The target is a PIN domain-containing protein from Actinomycetes.

Target sequence: MTTRVPVYDTGMLIALADRKPKAVRLHAGLKDTPHRAVVLGPVLAQVWRPSPATVHAMAAVLKDCTVPQARSSALAMRPTTAGQTVCIMCATGPDLAEWQRIGSALAVAELPPKKRPDAVDALVALTAARHGSAVVFTSDPDDLTAYLKALDAQDVHVVQI

Starting minibinder sequence: QNEDELEDELEALRILYRFWKEYIENSGLSPSEAKKLTDKIDSKFKKLEKEVRREDRAKRRNR

The predicted pose of the binder on its target:
Amino acid sequence: MTTRVPVYDTGMLIALADRKPKAVRLHAGLKDTPHRAVVLGPVLAQVWRPSPATVHAMAAVLKDCTVPQARSSALAMRPTTAGQTVCIMCATGPDLAEWQRIGSALAVAELPPKKRPDAVDALVALTAARHGSAVVFTSDPDDLTAYLKALDAQDVHVVQI
Amino acid sequence: QNEDELEDELEALRILYRFWKEYIENSGLSPSEAKKLTDKIDSKFKKLEKEVRREDRAKRRNR
Repeated sequence: MTTRVPVYDTGMLIALADRKPKAVRLHAGLKDTPHRAVVLGPVLAQVWRPSPATVHAMAAVLKDCTVPQARSSALAMRPTTAGQTVCIMCATGPDLAEWQRIGSALAVAELPPKKRPDAVDALVALTAARHGSAVVFTSDPDDLTAYLKALDAQDVHVVQI
Repeated sequence: QNEDELEDELEALRILYRFWKEYIENSGLSPSEAKKLTDKIDSKFKKLEKEVRREDRAKRRNR
């Protein structure tokens, strides 16, 4: 059994910035263990604002997460000493085939009525699916579940915050 | 409704705890390393569950 990868969507980061008790406790469950939640660049861009309160809250959270890194061919190709697998999507971003897979998922996902497809949510779902064994923390579990089904994800849990 | 919220949060913590226990069991850690990590995780999640239950009791008193 491989390690389950925690993945945060925008709603989770917003809840952490707002110090919502459930989000804070779930994040604390990951802190100081070998698992770091993955925060993708587009997700971070949706949340990050220049206010001092947001900057302070997000900086504290991001110290405990796997965050976007400057590309380095040496780092991208090295396994970690602790046996962690480097997430190629986190290091290099999606390639053309992966973006096409996201586009296909946006077309077929069974979203709630009046919901519009969201490429960032689909990217979160793809990231989780690519790890094979993952858990997504979200304020919007129906949306994420729809994308995961469209991507045929097998072993991804969705936790509502 | 509040009891559903309590049980939802406790279940979320238990899912996360279970995933960590599975990791420890399958990770190839030495018995000493596995015990240290298990003790740490057990203590952490016990405290988190206590916090959830304490918060729930406080909410019930205010109703």

All structures and binding outcomes here came from computer prediction, and none was measured in the lab.

The first design made the binder replacements F19→I, E51→I and E55→F. On the first helix, F19 had rested against the target's R4, V135 and H157; on the second, E51 had grazed target R25 and E55 had formed a salt bridge with it. Computed binding went down. The binder shifted, I19 met target L30 instead, and the other new side chains found no lasting partner. Losing both the aromatic packing and the charge pair probably hurt.

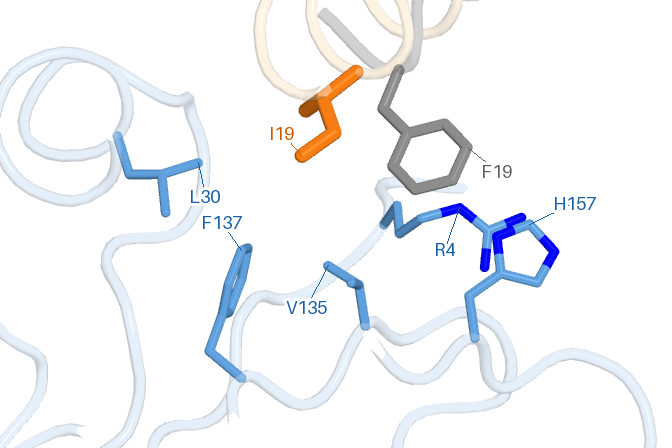
F19→I with target R4, L30, V135, F137 and H157, showing the old side chain in gray, the new one in orange and target residues in blue. The close-ups each come from a single predicted structure, whose polar contacts are dashed; the text counts only contacts that most of the models share.

F19→W and E51→L revisited the binder positions facing target R4, V135 and H157 and, loosely, R25. Predicted binding was weaker. W19 spread over target R4, V5, P6, H35 and S133 through V135, but the binder moved and its K44 lost hydrogen bonds to the backbone of target A28 and K31. The larger ring may have fitted only by displacing the second helix.

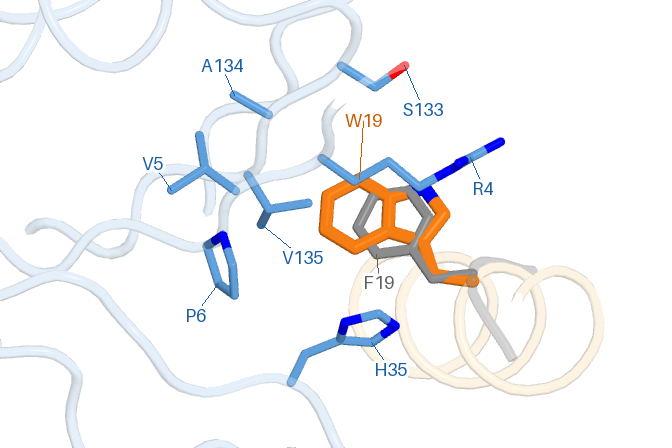
F19→W, with the old binder laid onto the new pose, beside target R4, P6, H35 and V135.

E22→R and L37→G replaced binder residues that only brushed target R4 and P34, respectively. This design came out far behind in the prediction, with no reliable placement on the target. Arginine might have repelled target R4, and glycine might have loosened the second helix.

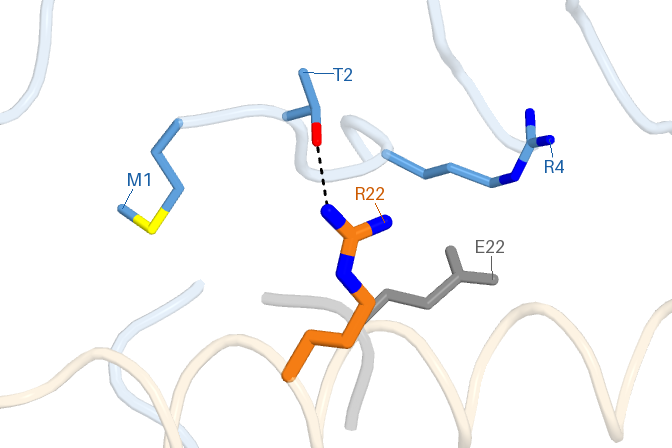
E22→R near target M1, T2 and R4.

Next came F19→R, at the contact with target R4, V135 and H157, and V52→E, where valine had leaned on target R25. Computed binding dropped sharply, and the complex could not be modelled with confidence. A positive charge beside target R4 and V135 was a plausible cause, although V52→E may have contributed.

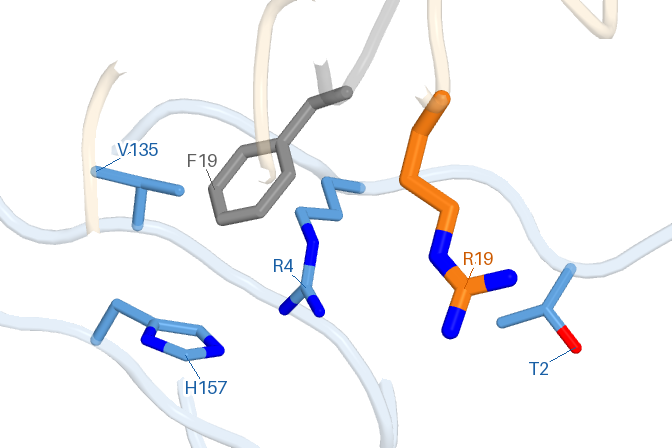
F19→R near target T2, R4, V135 and H157.

L16→Y, F19→E and W20→Y changed the middle of the first helix. Binder L16 had covered target G29 and L30, F19 the patch around V135, and W20 target L30 and T33 through H35. The combination was predicted to weaken binding greatly and gave no dependable pose. Extra bulk at 16 and a charge at 19 may both have disrupted nonpolar packing.

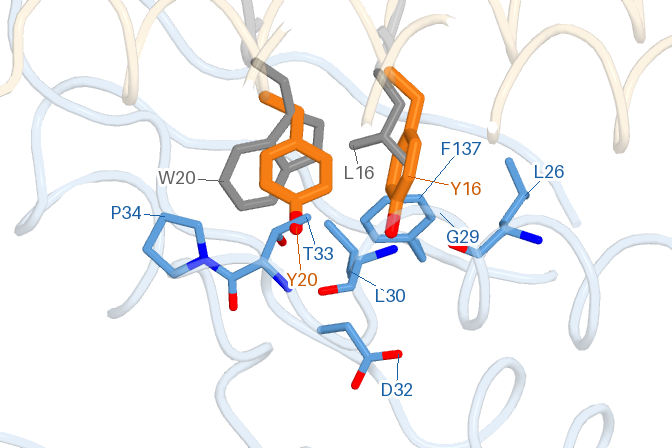
L16→Y and W20→Y, laid onto the earlier design's pose, near target L26, G29, L30, T33 and P34.

A12→H and K40→R altered the binder's contacts with target L26 and D32, respectively. The design came out behind in the prediction. H12 hydrogen-bonded to target K22 and touched V159, while R40 held no stable contact and binder K44 slipped off target G29. The gains on one helix apparently did not cover the losses on the other.

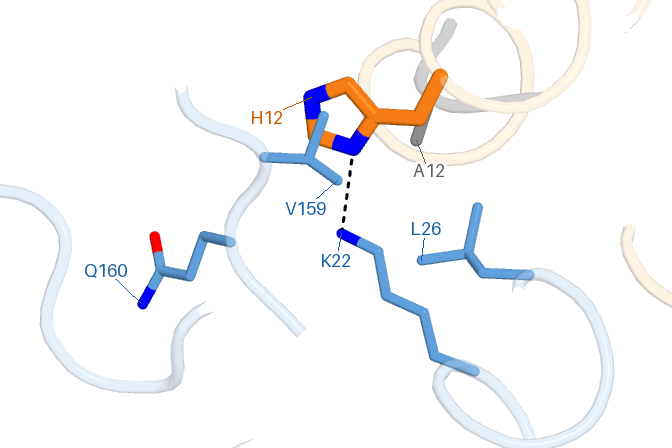
A12→H with target K22, L26, V159 and Q160.

K40→P and L48→R both fell in the second helix, where K40 had touched target D32 and L48 had lain along target R25. Predicted binding was much weaker, and no trustworthy arrangement emerged. Proline probably disturbed the helix, and the new arginine would have faced a like charge.

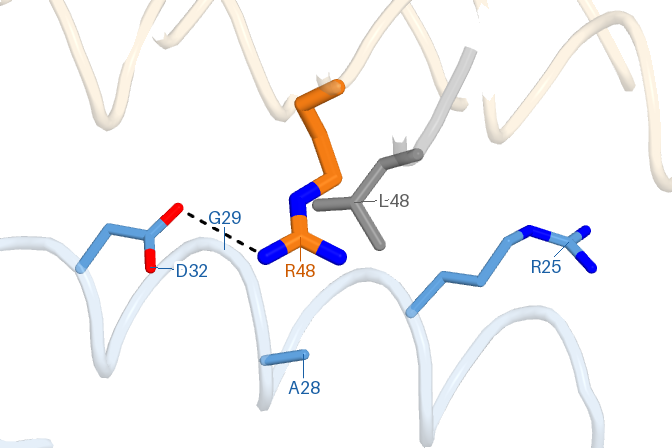
L48→R near target R25, A28, G29 and D32.

E5→S changed a binder residue with no regular target partner, and W20→H shrank the ring lying over target L30, T33, P34 and H35. Computed binding went up, and this design became the incumbent. H20 kept touching target T33 and H35 and hydrogen-bonded to H35 and the G29 backbone, while binder Y23 also reached H35. A smaller, polar ring seemed to suit this loop edge. S5 still made no lasting contact, though its share was not tested separately.

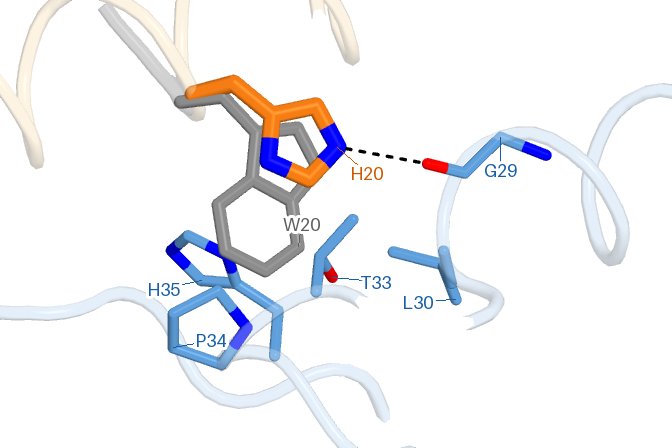
W20→H with target G29, L30, T33, P34 and H35.

E11→R, Y17→R and N62→A replaced binder residues that had no consistent target contacts. Predicted binding was weaker than the incumbent's. The new side chains found no partners either, and binder E55 gained a contact with target P21, so the contacts did not explain the decline.

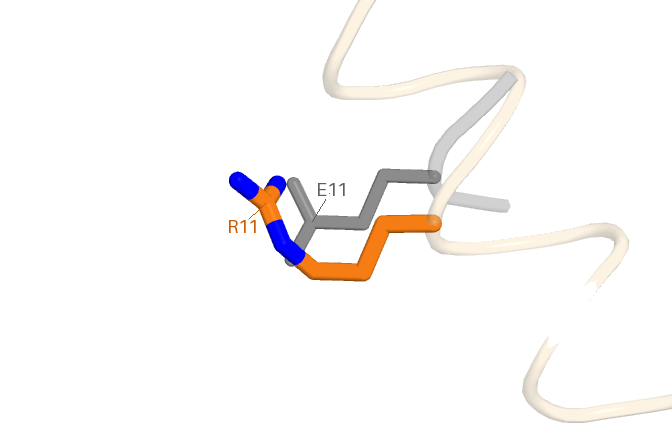
E11→R, with no target residue close enough to be drawn.

In the incumbent, binder L16 sat against target L26, L30 and F137, and E22 formed a salt bridge with target R4. With L16→I and E22→N, computed binding went down. I16 kept leucine's partners and added target G29, but N22 traded the bridge for contact with target M1. Binder F19 also left target H157, and H20 lost its hydrogen bond to H35. These losses seemed likelier causes than the isoleucine's own packing.

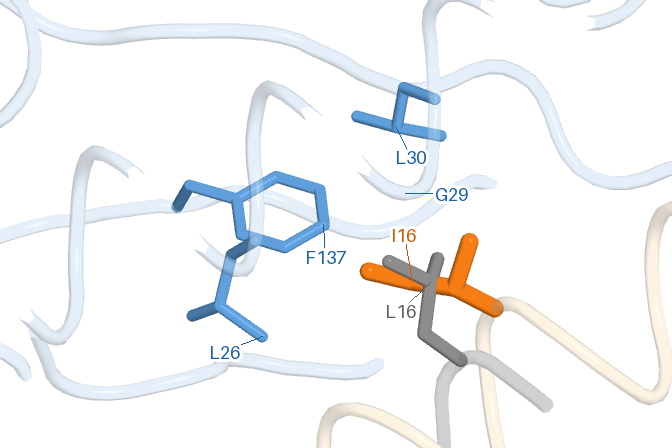
L16→I with target L26, G29, L30 and F137.

F19→M replaced the ring against target R4, V135 and H157, and E51→L removed a carboxylate then paired with target R25. Predicted binding was essentially unchanged, so the incumbent stayed. M19 lay against target R4, P6 and H35, and binder A12 and I15 reached target V159 and H157. Compared with the earlier pairing of tryptophan with E51→L, this suggested that flexible methionine fitted more easily.

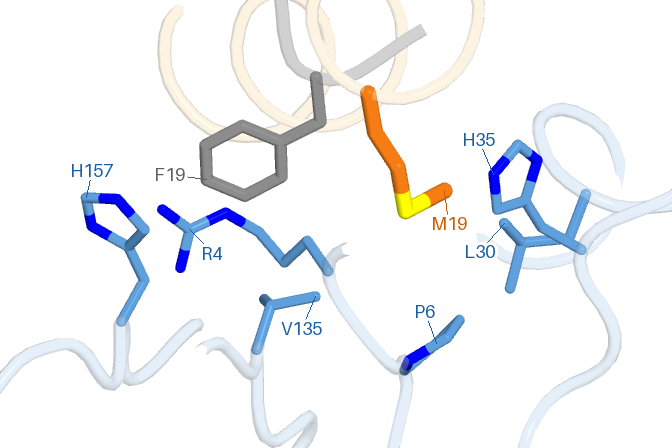
F19→M with target R4, P6, L30, H35, V135 and H157.

The next design combined D8→S, L16→I and F19→M. Binder D8 had skimmed target K22, L16 had touched L26, L30 and F137, and F19 had touched R4, V135 and H157. It came out ahead in the prediction and became the incumbent, carrying these replacements with S5 and H20. S8 hydrogen-bonded to target K22, I16 added G29, M19 met R4, P6 and L30, and binder A12 reached V159, although contacts with target H35 were lost. Neither I16 nor M19 had brought a gain in its earlier combination, so the benefit may have come from S8 or from their fitting together around target L30.

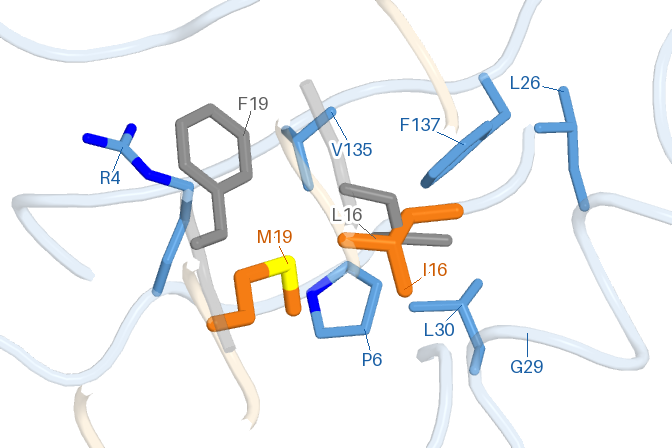
L16→I and F19→M with target R4, P6, L26, G29, L30, V135 and F137.

I15→S and L48→Y replaced nonpolar binder side chains resting on target H157 and R25, respectively. Computed binding fell steeply. S15 only grazed target V159, and Y48 touched R25 and G29, while binder K44 lost its hold on target G29 and K31. Serine was probably too small to cover H157, and tyrosine may have crowded K44. New salt bridges to target R4 and R25 did not compensate.

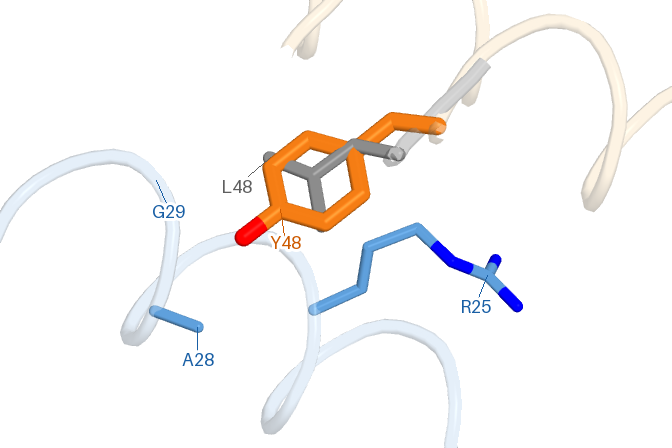
L48→Y with target R25, A28 and G29.

I15→P, I16→L and L48→R changed the binder's contacts with target H157, the patch around L30, and R25, in that order. Predicted binding was far weaker, with no credible pose. Leucine at 16 had been tolerated before, so suspicion fell on the mid-helix proline and the arginine facing target R25.

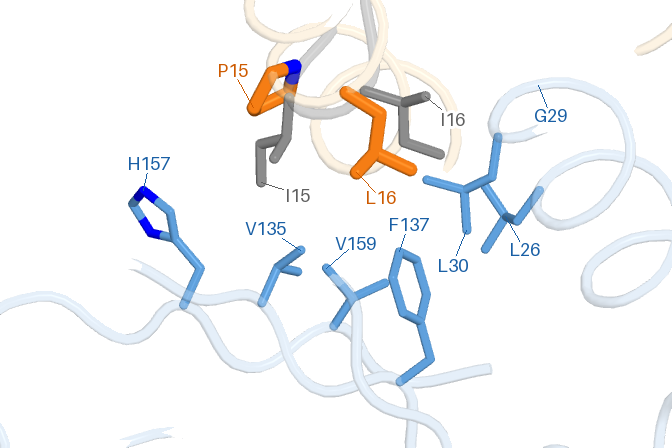
I16→L and I15→P, laid onto the earlier design's pose, near target L26, L30, F137, H157 and V159.

A12→S added a hydroxyl where alanine nestled against target L26 and V159, and E51→K reversed a charge at the fringe of target R25. The pair was predicted to weaken binding markedly. S12 hardly reached its former partners, K51 remained peripheral, and binder M19 left target L30. A polar group in a nonpolar spot or repulsion from R25 could have been responsible.

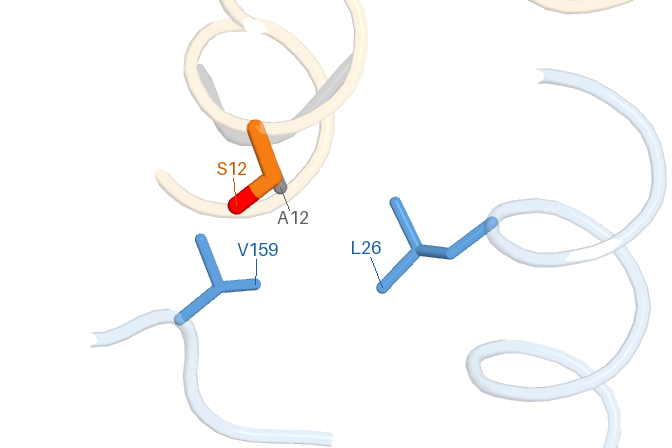
A12→S with target L26 and V159.

E9→D and L48→A shortened two binder side chains: E9 had touched target K22 and formed a salt bridge with R25, and L48 had flanked that same arginine. The design finished far behind in the prediction. D9 paired with target K22 instead, A48 lost contact, and binder L13 and K44 gave up contacts with target L26, G29 and K31. Both side chains were probably too short to hold R25.

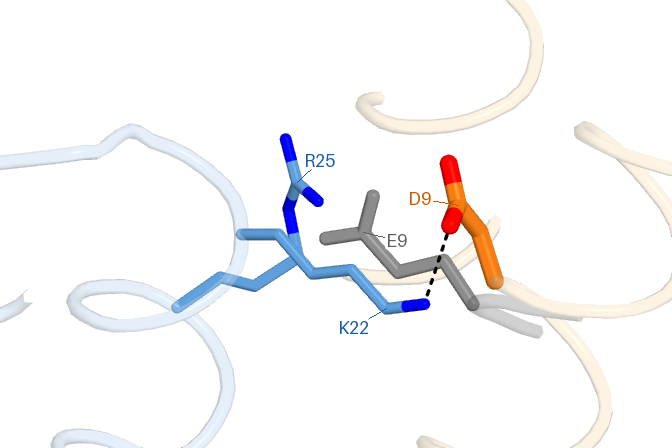
E9→D with target K22 and R25.

Y23→G removed a ring lying on target P34, and V52→A trimmed a contact with target R25. Predicted binding was stronger, making this design the incumbent. G23 barely reached P34 and A52 still touched R25, while binder M19 gained target T33 and H20 gained D32. Less bulk may have let the first helix settle against this loop, though neither replacement was tested alone.

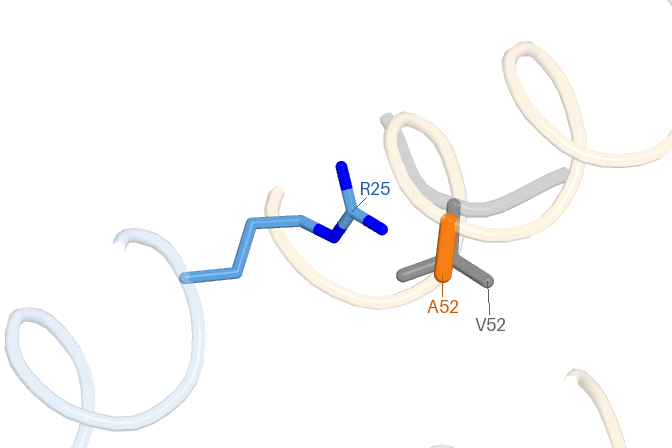
V52→A beside target R25.

E11→R, A12→G and E22→N followed. Binder E11 had lacked a partner, A12 had touched target L26 and V159, and E22 now only brushed target T2. Computed binding held about level, and the incumbent stayed. G12 largely lost its packing, but binder R11, S8 and S5 hydrogen-bonded to target V158, Q160 and K22, respectively. These polar contacts may have offset the loss.

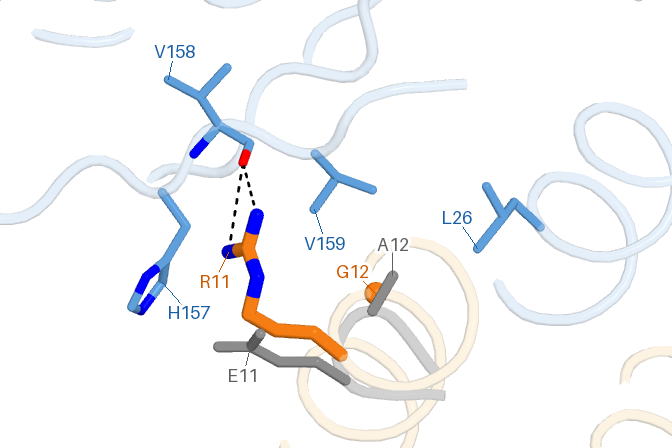
A12→G and E11→R with target L26, H157, V158 and V159.

E11→R and Y17→R replaced binder residues without stable target contacts, alongside E51→L at the edge of target R25. The prediction showed no real change. R11 again bonded to the target's V158 backbone, but binder A12 and I16 left target L26, and M19 left L30. Peripheral hydrogen bonding seemed merely to balance the lost central packing.

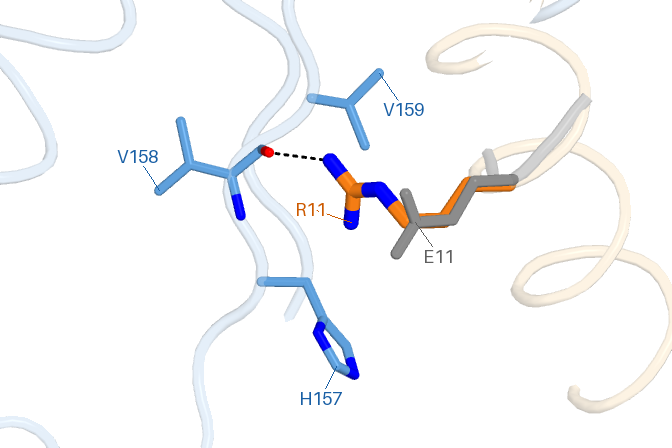
E11→R with target H157, V158 and V159.

The best design overall was therefore the incumbent carrying E5→S, D8→S, L16→I, F19→M, W20→H, Y23→G and V52→A. Its predicted binding was much stronger than the starting design's, and its interface was modelled with confidence.

Final sequence: QNEDSLESELEALRIIYRMHKEGIENSGLSPSEAKKLTDKIDSKFKKLEKEARREDRAKRRNR

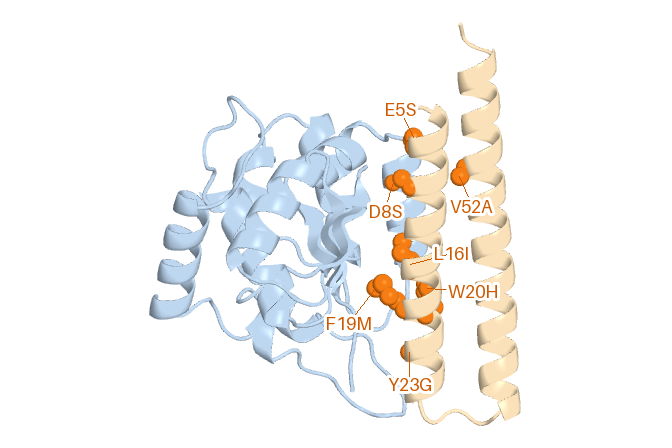
The final complex, with the target in pale blue, the binder in pale orange and side chains that differ from the start as orange spheres.

The predictions favored a first helix presenting moderately sized nonpolar side chains: binder L13 and I16 against target L26, with I16 also covering L30 and F137, I15 against H157, and methionine or phenylalanine at 19 beside R4. Binder position 12 did best kept small, and large side chains were dispensable at 23 and 52. At the polar edges, the favored design used binder S8 to bond with target K22, H20 with the G29 backbone, and K44 with the A28 and K31 backbone. Target R25 was held by the binder's acidic E9 and E55 and nonpolar L48, and every design that replaced L48 fell far behind in the prediction. Because replacements always came in groups, the cautions remain inferences, but the predictions argued against charge or extra bulk at binder 19, positive charges facing target R25, prolines within the helices, and changes that dislodged binder K44 from the target's backbone.